# Fitting an antibody Fv to a DUF6916 domain

An arginine on a loop is the most distinctive residue of this site, a long, charged side chain beside a stretch of strand made of small, mostly nonpolar residues. It belongs to a DUF6916 domain-containing protein from a Chloroflexota bacterium, and the binder is an antibody Fv. None of these designs has been made or assayed, so all structures and binding effects are predictions.

Target: MSDDLTRDTFAPHIGTRFAVTSASTTAVELELVEVTDIGDGNRGLNFRLLFRGPRETTLGQGTVELEHPEIGAVALFIVPVGADPAGVQYEVVFNRLPLQR

Starting Fv: VH: DVQLQESGPSLVKPSQTLSLTCSVTGDSSIIAWLSWIRKFPGNRLEYMGYVFVNGNTEYNPSLKSRISITRDTSKNQYYLDLNSVTTEDTATYYCANENGDYWGQGTLVTVSA VL: DIVLTQSPATLSVTPGNSVSLSCRASQSVEDFLHWYQQKSHESPRLLIKYASTLASGIPSRFRGRGRGTRFRLSINSVETEDFGMYFCQQLYEFPYTFGGGTKLEIK

Predicted structure:
Amino acid sequence: MSDDLTRDTFAPHIGTRFAVTSASTTAVELELVEVTDIGDGNRGLNFRLLFRGPRETTLGQGTVELEHPEIGAVALFIVPVGADPAGVQYEVVFNRLPLQR
Amino acid sequence: DVQLQESGPSLVKPSQTLSLTCSVTGDSSIIAWLSWIRKFPGNRLEYMGYVFVNGNTEYNPSLKSRISITRDTSKNQYYLDLNSVTTEDTATYYCANENGDYWGQGTLVTVSA
Amino acid sequence: DIVLTQSPATLSVTPGNSVSLSCRASQSVEDFLHWYQQKSHESPRLLIKYASTLASGIPSRFRGRGRGTRFRLSINSVETEDFGMYFCQQLYEFPYTFGGGTKLEIK
């Protein structure tokens, strides 16, 4: 199920590129640059991804469809959060409620 | 496509705060950051600063603590506040997207007693 | 701040002739340089992005070239609607400064 995404889905793939397959499709790739916990991490369910994309082809806030050779197809809600000559930075946040017991 | 439009007062007195709004209509998902730019009499353009959708900002050091750029994500609106204005702040003010594909029409603000 | 120096300040041309406008940066901006046209009482219009890429809807008579510190905008066979101000902007290092402009006017 696509809702099974966890920190461990992404952490092994830091430094690799995800191809944008949604909408315009003009060969845009995002590099996964960082995976960090949110709070105590909620057993790998609460984490943040940071991607870097090209300055020439910027993406706004929204859901993008991505393809990765190992992970396969994923849909992620990205938010642009910074820019420098190396690229534009995009954040993805997974913040799920703790299970109640 | 997206459309940008500036709004606010056309006349502001010295020492007051100049407050402008940039309203975004159409596909706002194509904007990565919003810039404020002004054009002085004599055709000099000054890049004032920008804000990302998440609220992160950078400001031109020439404006220091006088400038604040903010946004309201629920209204698709971006705001410019410029404190302690003088007649030297008289200019046409524009909002634009990150790569300059989209500009508002501009609004002339005159600072005069 | 990165200073962009545009030359000439004013360029007079007869329609049908070709012109070239210069923009020099005080340090390398790689290809992070845009060109704009601004006619009287209008907003700036993006012509060239990233030194050489023609913006959407811009006629092919406009061409940009350069990298580093030296950039040029060429207009082949100037038309009457081309008269106005032309600005370069660097997007390499904040603040993303503009040049002083070149006024293109009828001879």

Binder residues carry H: or L: for the heavy or light chain, and target residues have no prefix. Numbering is sequential along each chain and follows no antibody scheme.

At the start, the light chain gathers around the arginine, R55, with L:F32, L:Y50 and L:L91, while L:Y92 rests on P85. The heavy chain covers the strand from P80 to A83 and reaches the loop residues T58 and Q61. Each candidate is built from, and compared with, the best design so far, called the incumbent.

## 1. H:S29T

H:S29, in CDR-H1, only grazes G60 and Q61. Threonine here is predicted to be harmless but no help, and the starting design stays. The main chains of H:T29 and G60 share a hydrogen bond, which apparently adds little.

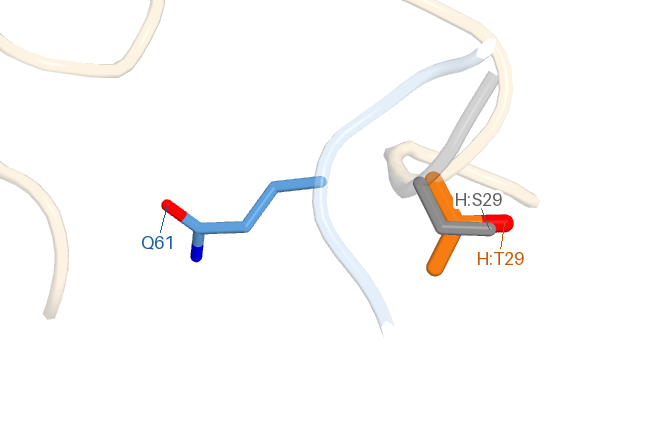
H:S29T near target Q61, with the old side chain in gray, the new one in orange and the target in blue. Only one of the repeated predictions is pictured each time, with dashes for its possible hydrogen bonds; a bond that most other predictions lack is treated as absent in the text.

## 2. L:F32Y

L:F32, in CDR-L1, lies against R55 and P85, and the mutation adds a hydroxyl to its ring. The candidate comes out level in the prediction and is not kept. Tyrosine preserves both contacts and hydrogen-bonds to the P85 backbone, perhaps only trading a bond to water for one to protein.

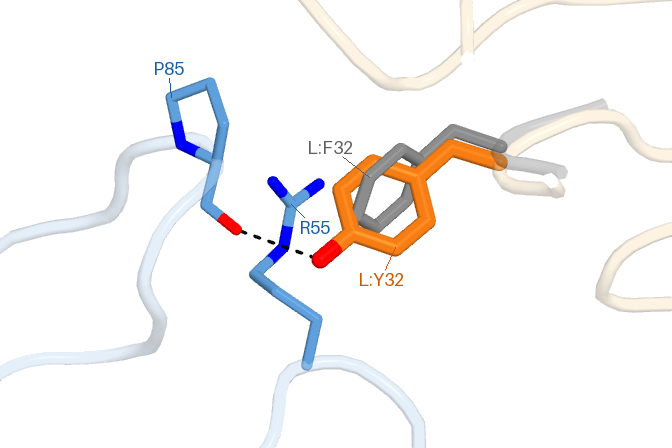
L:F32Y with target R55 and P85.

## 3. H:S29T/H:F52D

The threonine mutation at the lightly engaged H:S29 returns, joined by aspartate in place of H:F52, the CDR-H2 ring that spans P80, V81, G82 and A83. Predicted binding is about the same, and the incumbent stays.

The Fv, however, sits differently. H:D52 meets T58, while H:T29 touches D84 and makes a main-chain hydrogen bond with A83. A tie in another pose does not show that aspartate can do the ring's job.

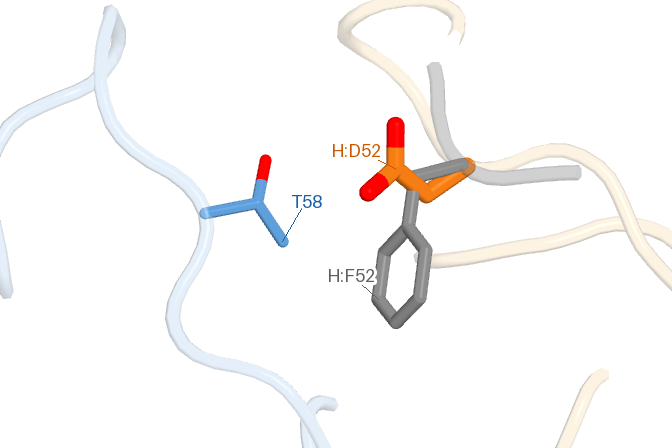
H:F52D near target T58, with the old binder superposed on the new pose.

## 4. H:F52L/L:L91I

Leucine replaces the same strand-covering ring, and isoleucine replaces L:L91 of CDR-L3, whose backbone hydrogen-bonds to R55. This pair is predicted to bind far more weakly and is dropped.

The pose changes again, putting H:L52 against T58 and bonding the L:I91 backbone to Q61. Both candidates lacking H:F52 have moved, which suggests that the ring helps set the orientation, though the loss cannot be assigned to either mutation alone.

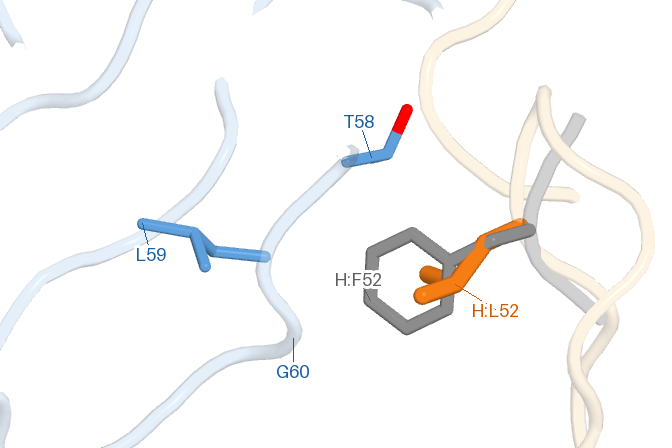
H:F52L with target T58, L59 and G60, the old binder overlaid on the new pose.

## 5. H:I31Y

H:I31, in CDR-H1, makes only glancing contact with G60 and Q61. With tyrosine there, the candidate comes out behind in the prediction. The ring engages those residues no better, and H:E98 stops packing against T58. The added bulk may disturb how this target loop is seated.

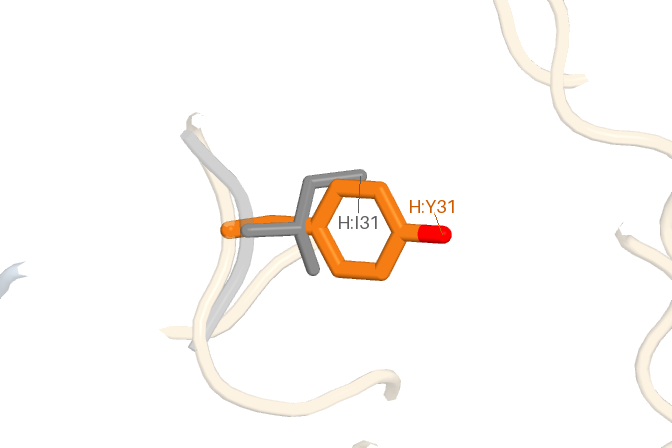
H:I31Y, with no target residue near enough to be drawn.

## 6. H:W33L

H:W33, also in CDR-H1, presses against A83. Replacing it with leucine is predicted to be very harmful. Leucine finds no lasting contact with the target, probably because it lacks the reach and broad face of the indole.

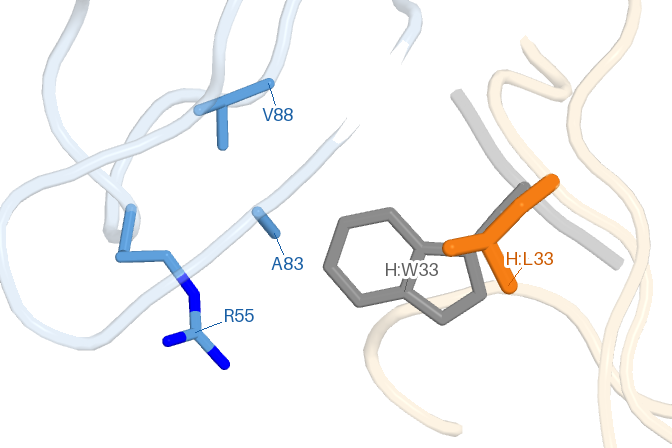
H:W33L with target R55, A83 and V88.

## 7. H:N56M

H:N56, in CDR-H2, hydrogen-bonds to the backbone of V81. The methionine variant is predicted to bind more weakly. Its side chain merely brushes V81, and the likely cost is the lost bond, since an exposed strand backbone is better served by an amide than by a thioether.

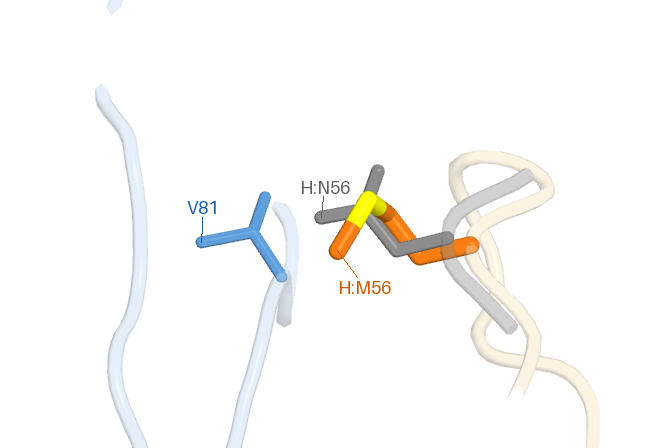
H:N56M beside target V81.

## 8. H:N54S

Nearby in CDR-H2, H:N54 leans on V81. Shortening it to serine brings the candidate out ahead in the prediction, making it the new incumbent. Serine still touches V81, so the contacts do not explain the gain, although a smaller residue may fit more easily against the strand.

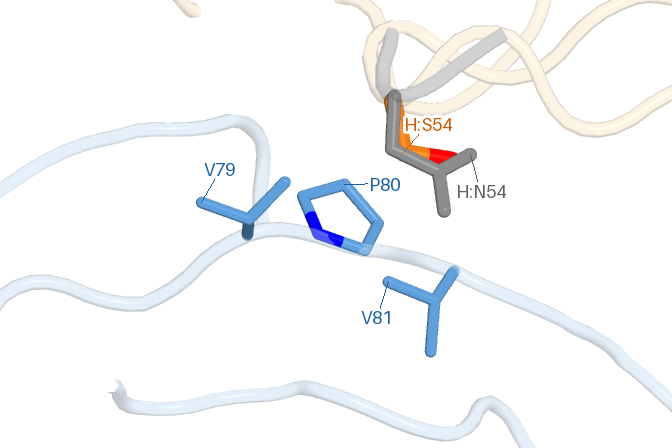
H:N54S with target V79, P80 and V81.

## 9. H:S54K

The newly installed serine, resting on V81, now becomes lysine. This mutation is predicted to be harmful, so serine stays.

Lysine touches both V79 and V81 and forms a salt bridge with target E91, while H:S29 gains a main-chain bond to G60. But H:F52 loses its contact with A83. Accommodating the long side chain plausibly costs more than the new contacts return, consistent with a preference for something small here.

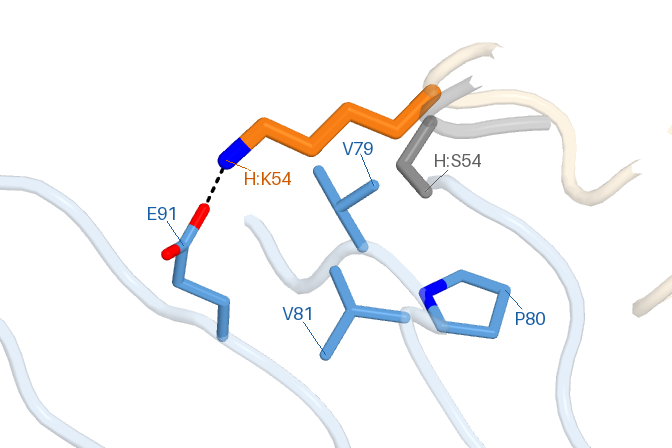
H:S54K with target V79, P80, V81 and E91.

## 10. L:L91D

L:L91 holds R55 through a backbone hydrogen bond, and the mutation makes its side chain acidic. The candidate is predicted to bind more tightly, and L:L91D joins H:N54S in the incumbent.

Aspartate keeps the backbone bond and adds a salt bridge to R55, and that charge pairing is the likeliest source of the gain. Elsewhere, H:W33 now reaches V88 and H:N99 hydrogen-bonds to T58, which may contribute too.

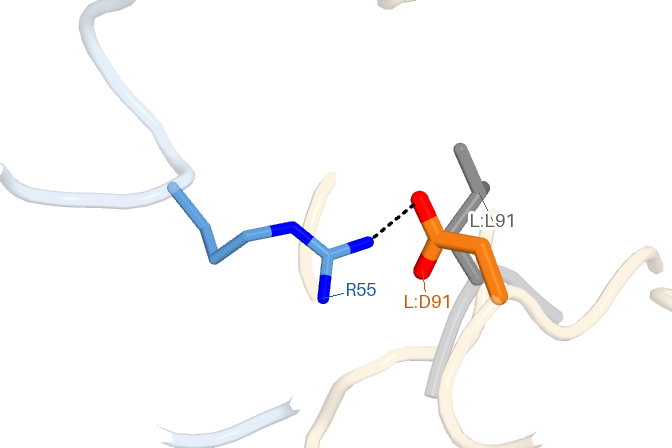
L:L91D beside target R55.

## 11. H:E98I

H:E98, in CDR-H3, lies against T58 and hydrogen-bonds to it. With isoleucine instead, the design falls far behind in the prediction. The bond is gone and the side chain scarcely reaches T58. A branched hydrocarbon seems poorly suited to the polar surroundings of the threonine hydroxyl.

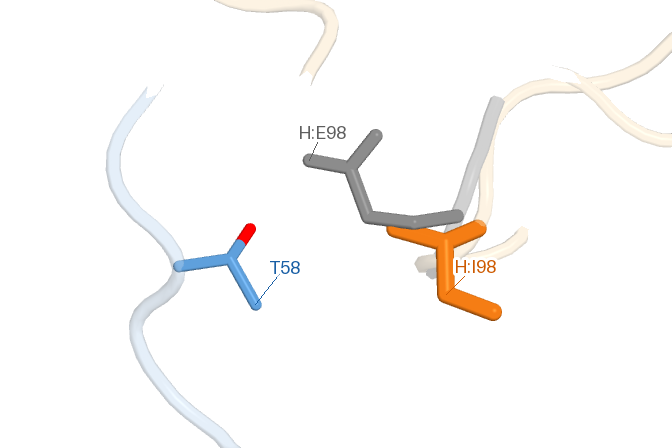
H:E98I beside target T58.

## 12. H:E98Q

The same glutamate, partner to T58, is exchanged for its neutral amide. The change is predicted to be harmless, without displacing the incumbent.

Glutamine stays against T58, but neither it nor H:N99 hydrogen-bonds there, and H:V53 picks up P80. Neither the charge nor these bonds appear essential, so the isoleucine penalty more likely reflects polarity or shape.

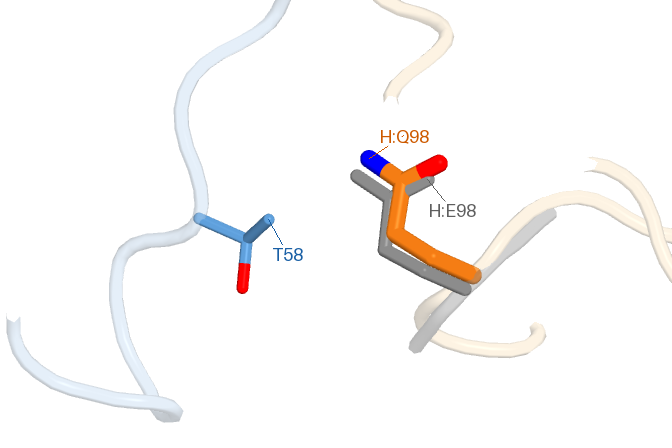
H:E98Q beside target T58.

## 13. L:Y50G/L:D91E

L:Y50, in CDR-L2, lies across R55 and E56 and hydrogen-bonds to the R55 backbone. It becomes glycine, while L:D91, the arginine's salt-bridge partner, lengthens to glutamate. The result is predicted to bind far more weakly, and neither mutation is kept.

Glycine makes no stable contact, and L:E91 retains the salt bridge but loses the backbone bond. H:V53 again gains P80. Stripping away the tyrosine is a plausible cause, but the two effects cannot be separated.

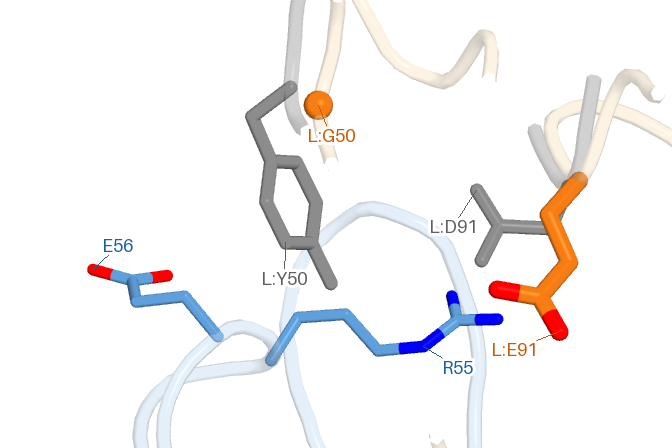
L:Y50G/L:D91E with target R55 and E56.

## 14. H:E98D

H:E98, packed and bonded to T58, is shortened by one methylene. The prediction shows no real change, and glutamate is retained. Aspartate keeps the hydrogen bond, and H:W33 now touches T58. The position seems to accept polar side chains of differing length.

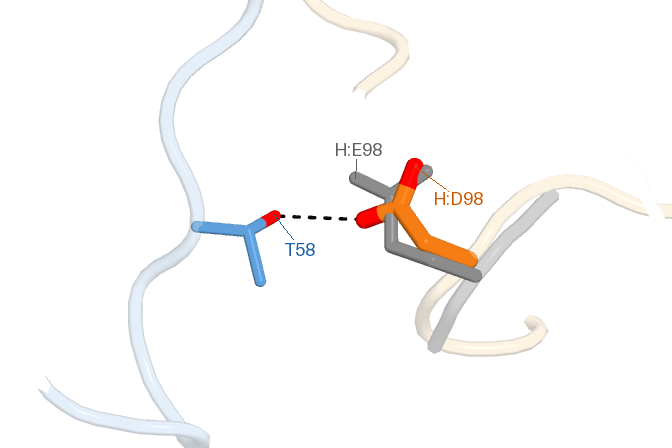
H:E98D beside target T58.

## 15. H:I30S/H:Y50L

H:I30, in CDR-H1, only skims G60, and H:Y50, in CDR-H2, has no persistent target contact. Changed to serine and leucine respectively, they give a candidate that comes out ahead in the prediction and becomes the incumbent.

The new residues engage the target no more than the old ones, so contacts leave the gain unexplained. An indirect effect on loop shape is possible, and neither mutation can be credited alone.

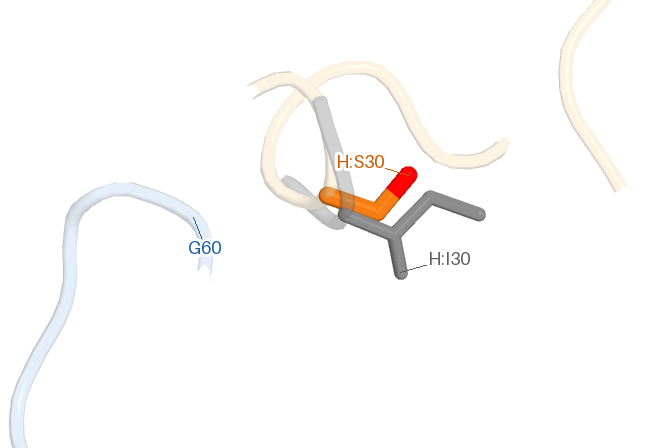
H:I30S near target G60.

## What this target wants from a binder

The best design is candidate 15, carrying H:I30S/H:Y50L/H:N54S/L:L91D. It is predicted to bind far more tightly than the starting Fv, and its interface is modelled with confidence.

Final Fv: VH: DVQLQESGPSLVKPSQTLSLTCSVTGDSSSIAWLSWIRKFPGNRLEYMGLVFVSGNTEYNPSLKSRISITRDTSKNQYYLDLNSVTTEDTATYYCANENGDYWGQGTLVTVSA VL: DIVLTQSPATLSVTPGNSVSLSCRASQSVEDFLHWYQQKSHESPRLLIKYASTLASGIPSRFRGRGRGTRFRLSINSVETEDFGMYFCQQDYEFPYTFGGGTKLEIK

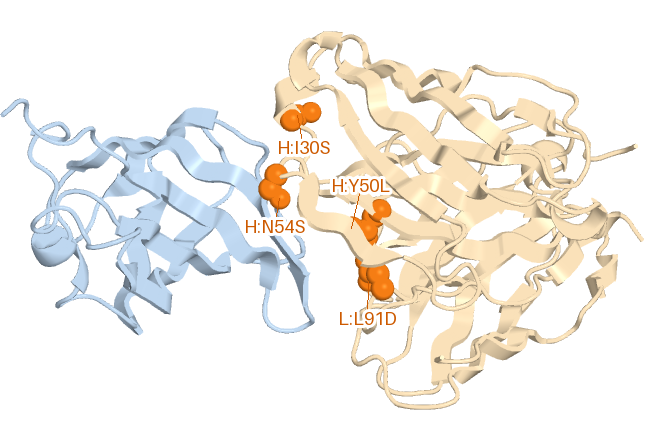
The whole final complex, with the target in pale blue, the binder in pale orange and side chains that differ from the start as orange spheres.

Around R55, the predictions favor aspartate at L:91, which offers both a salt bridge and a backbone hydrogen bond. Aromatic rings complete this patch: L:Y50 on R55 and E56, phenylalanine or tyrosine at L:32, and L:Y92 on P85.

Along the strand, they favor large aromatics over the target's small residues, with H:W33 on A83 and V88 and, in this pose, H:F52 across P80 to A83. Compact polar residues suit the strand's backbone. H:N56 bonds to that of V81, and in the final model H:S54 bonds to that of P80. Facing T58, H:98 does about equally well as glutamate, glutamine or aspartate.

The predictions argue against shrinking H:W33 to leucine, placing hydrophobic residues at H:56 or H:98, adding bulk at H:31 or H:54, and removing L:Y50 while lengthening L:D91. An extra hydrogen bond or salt bridge does not by itself ensure tighter predicted binding, so each is best weighed against the packing it may disturb.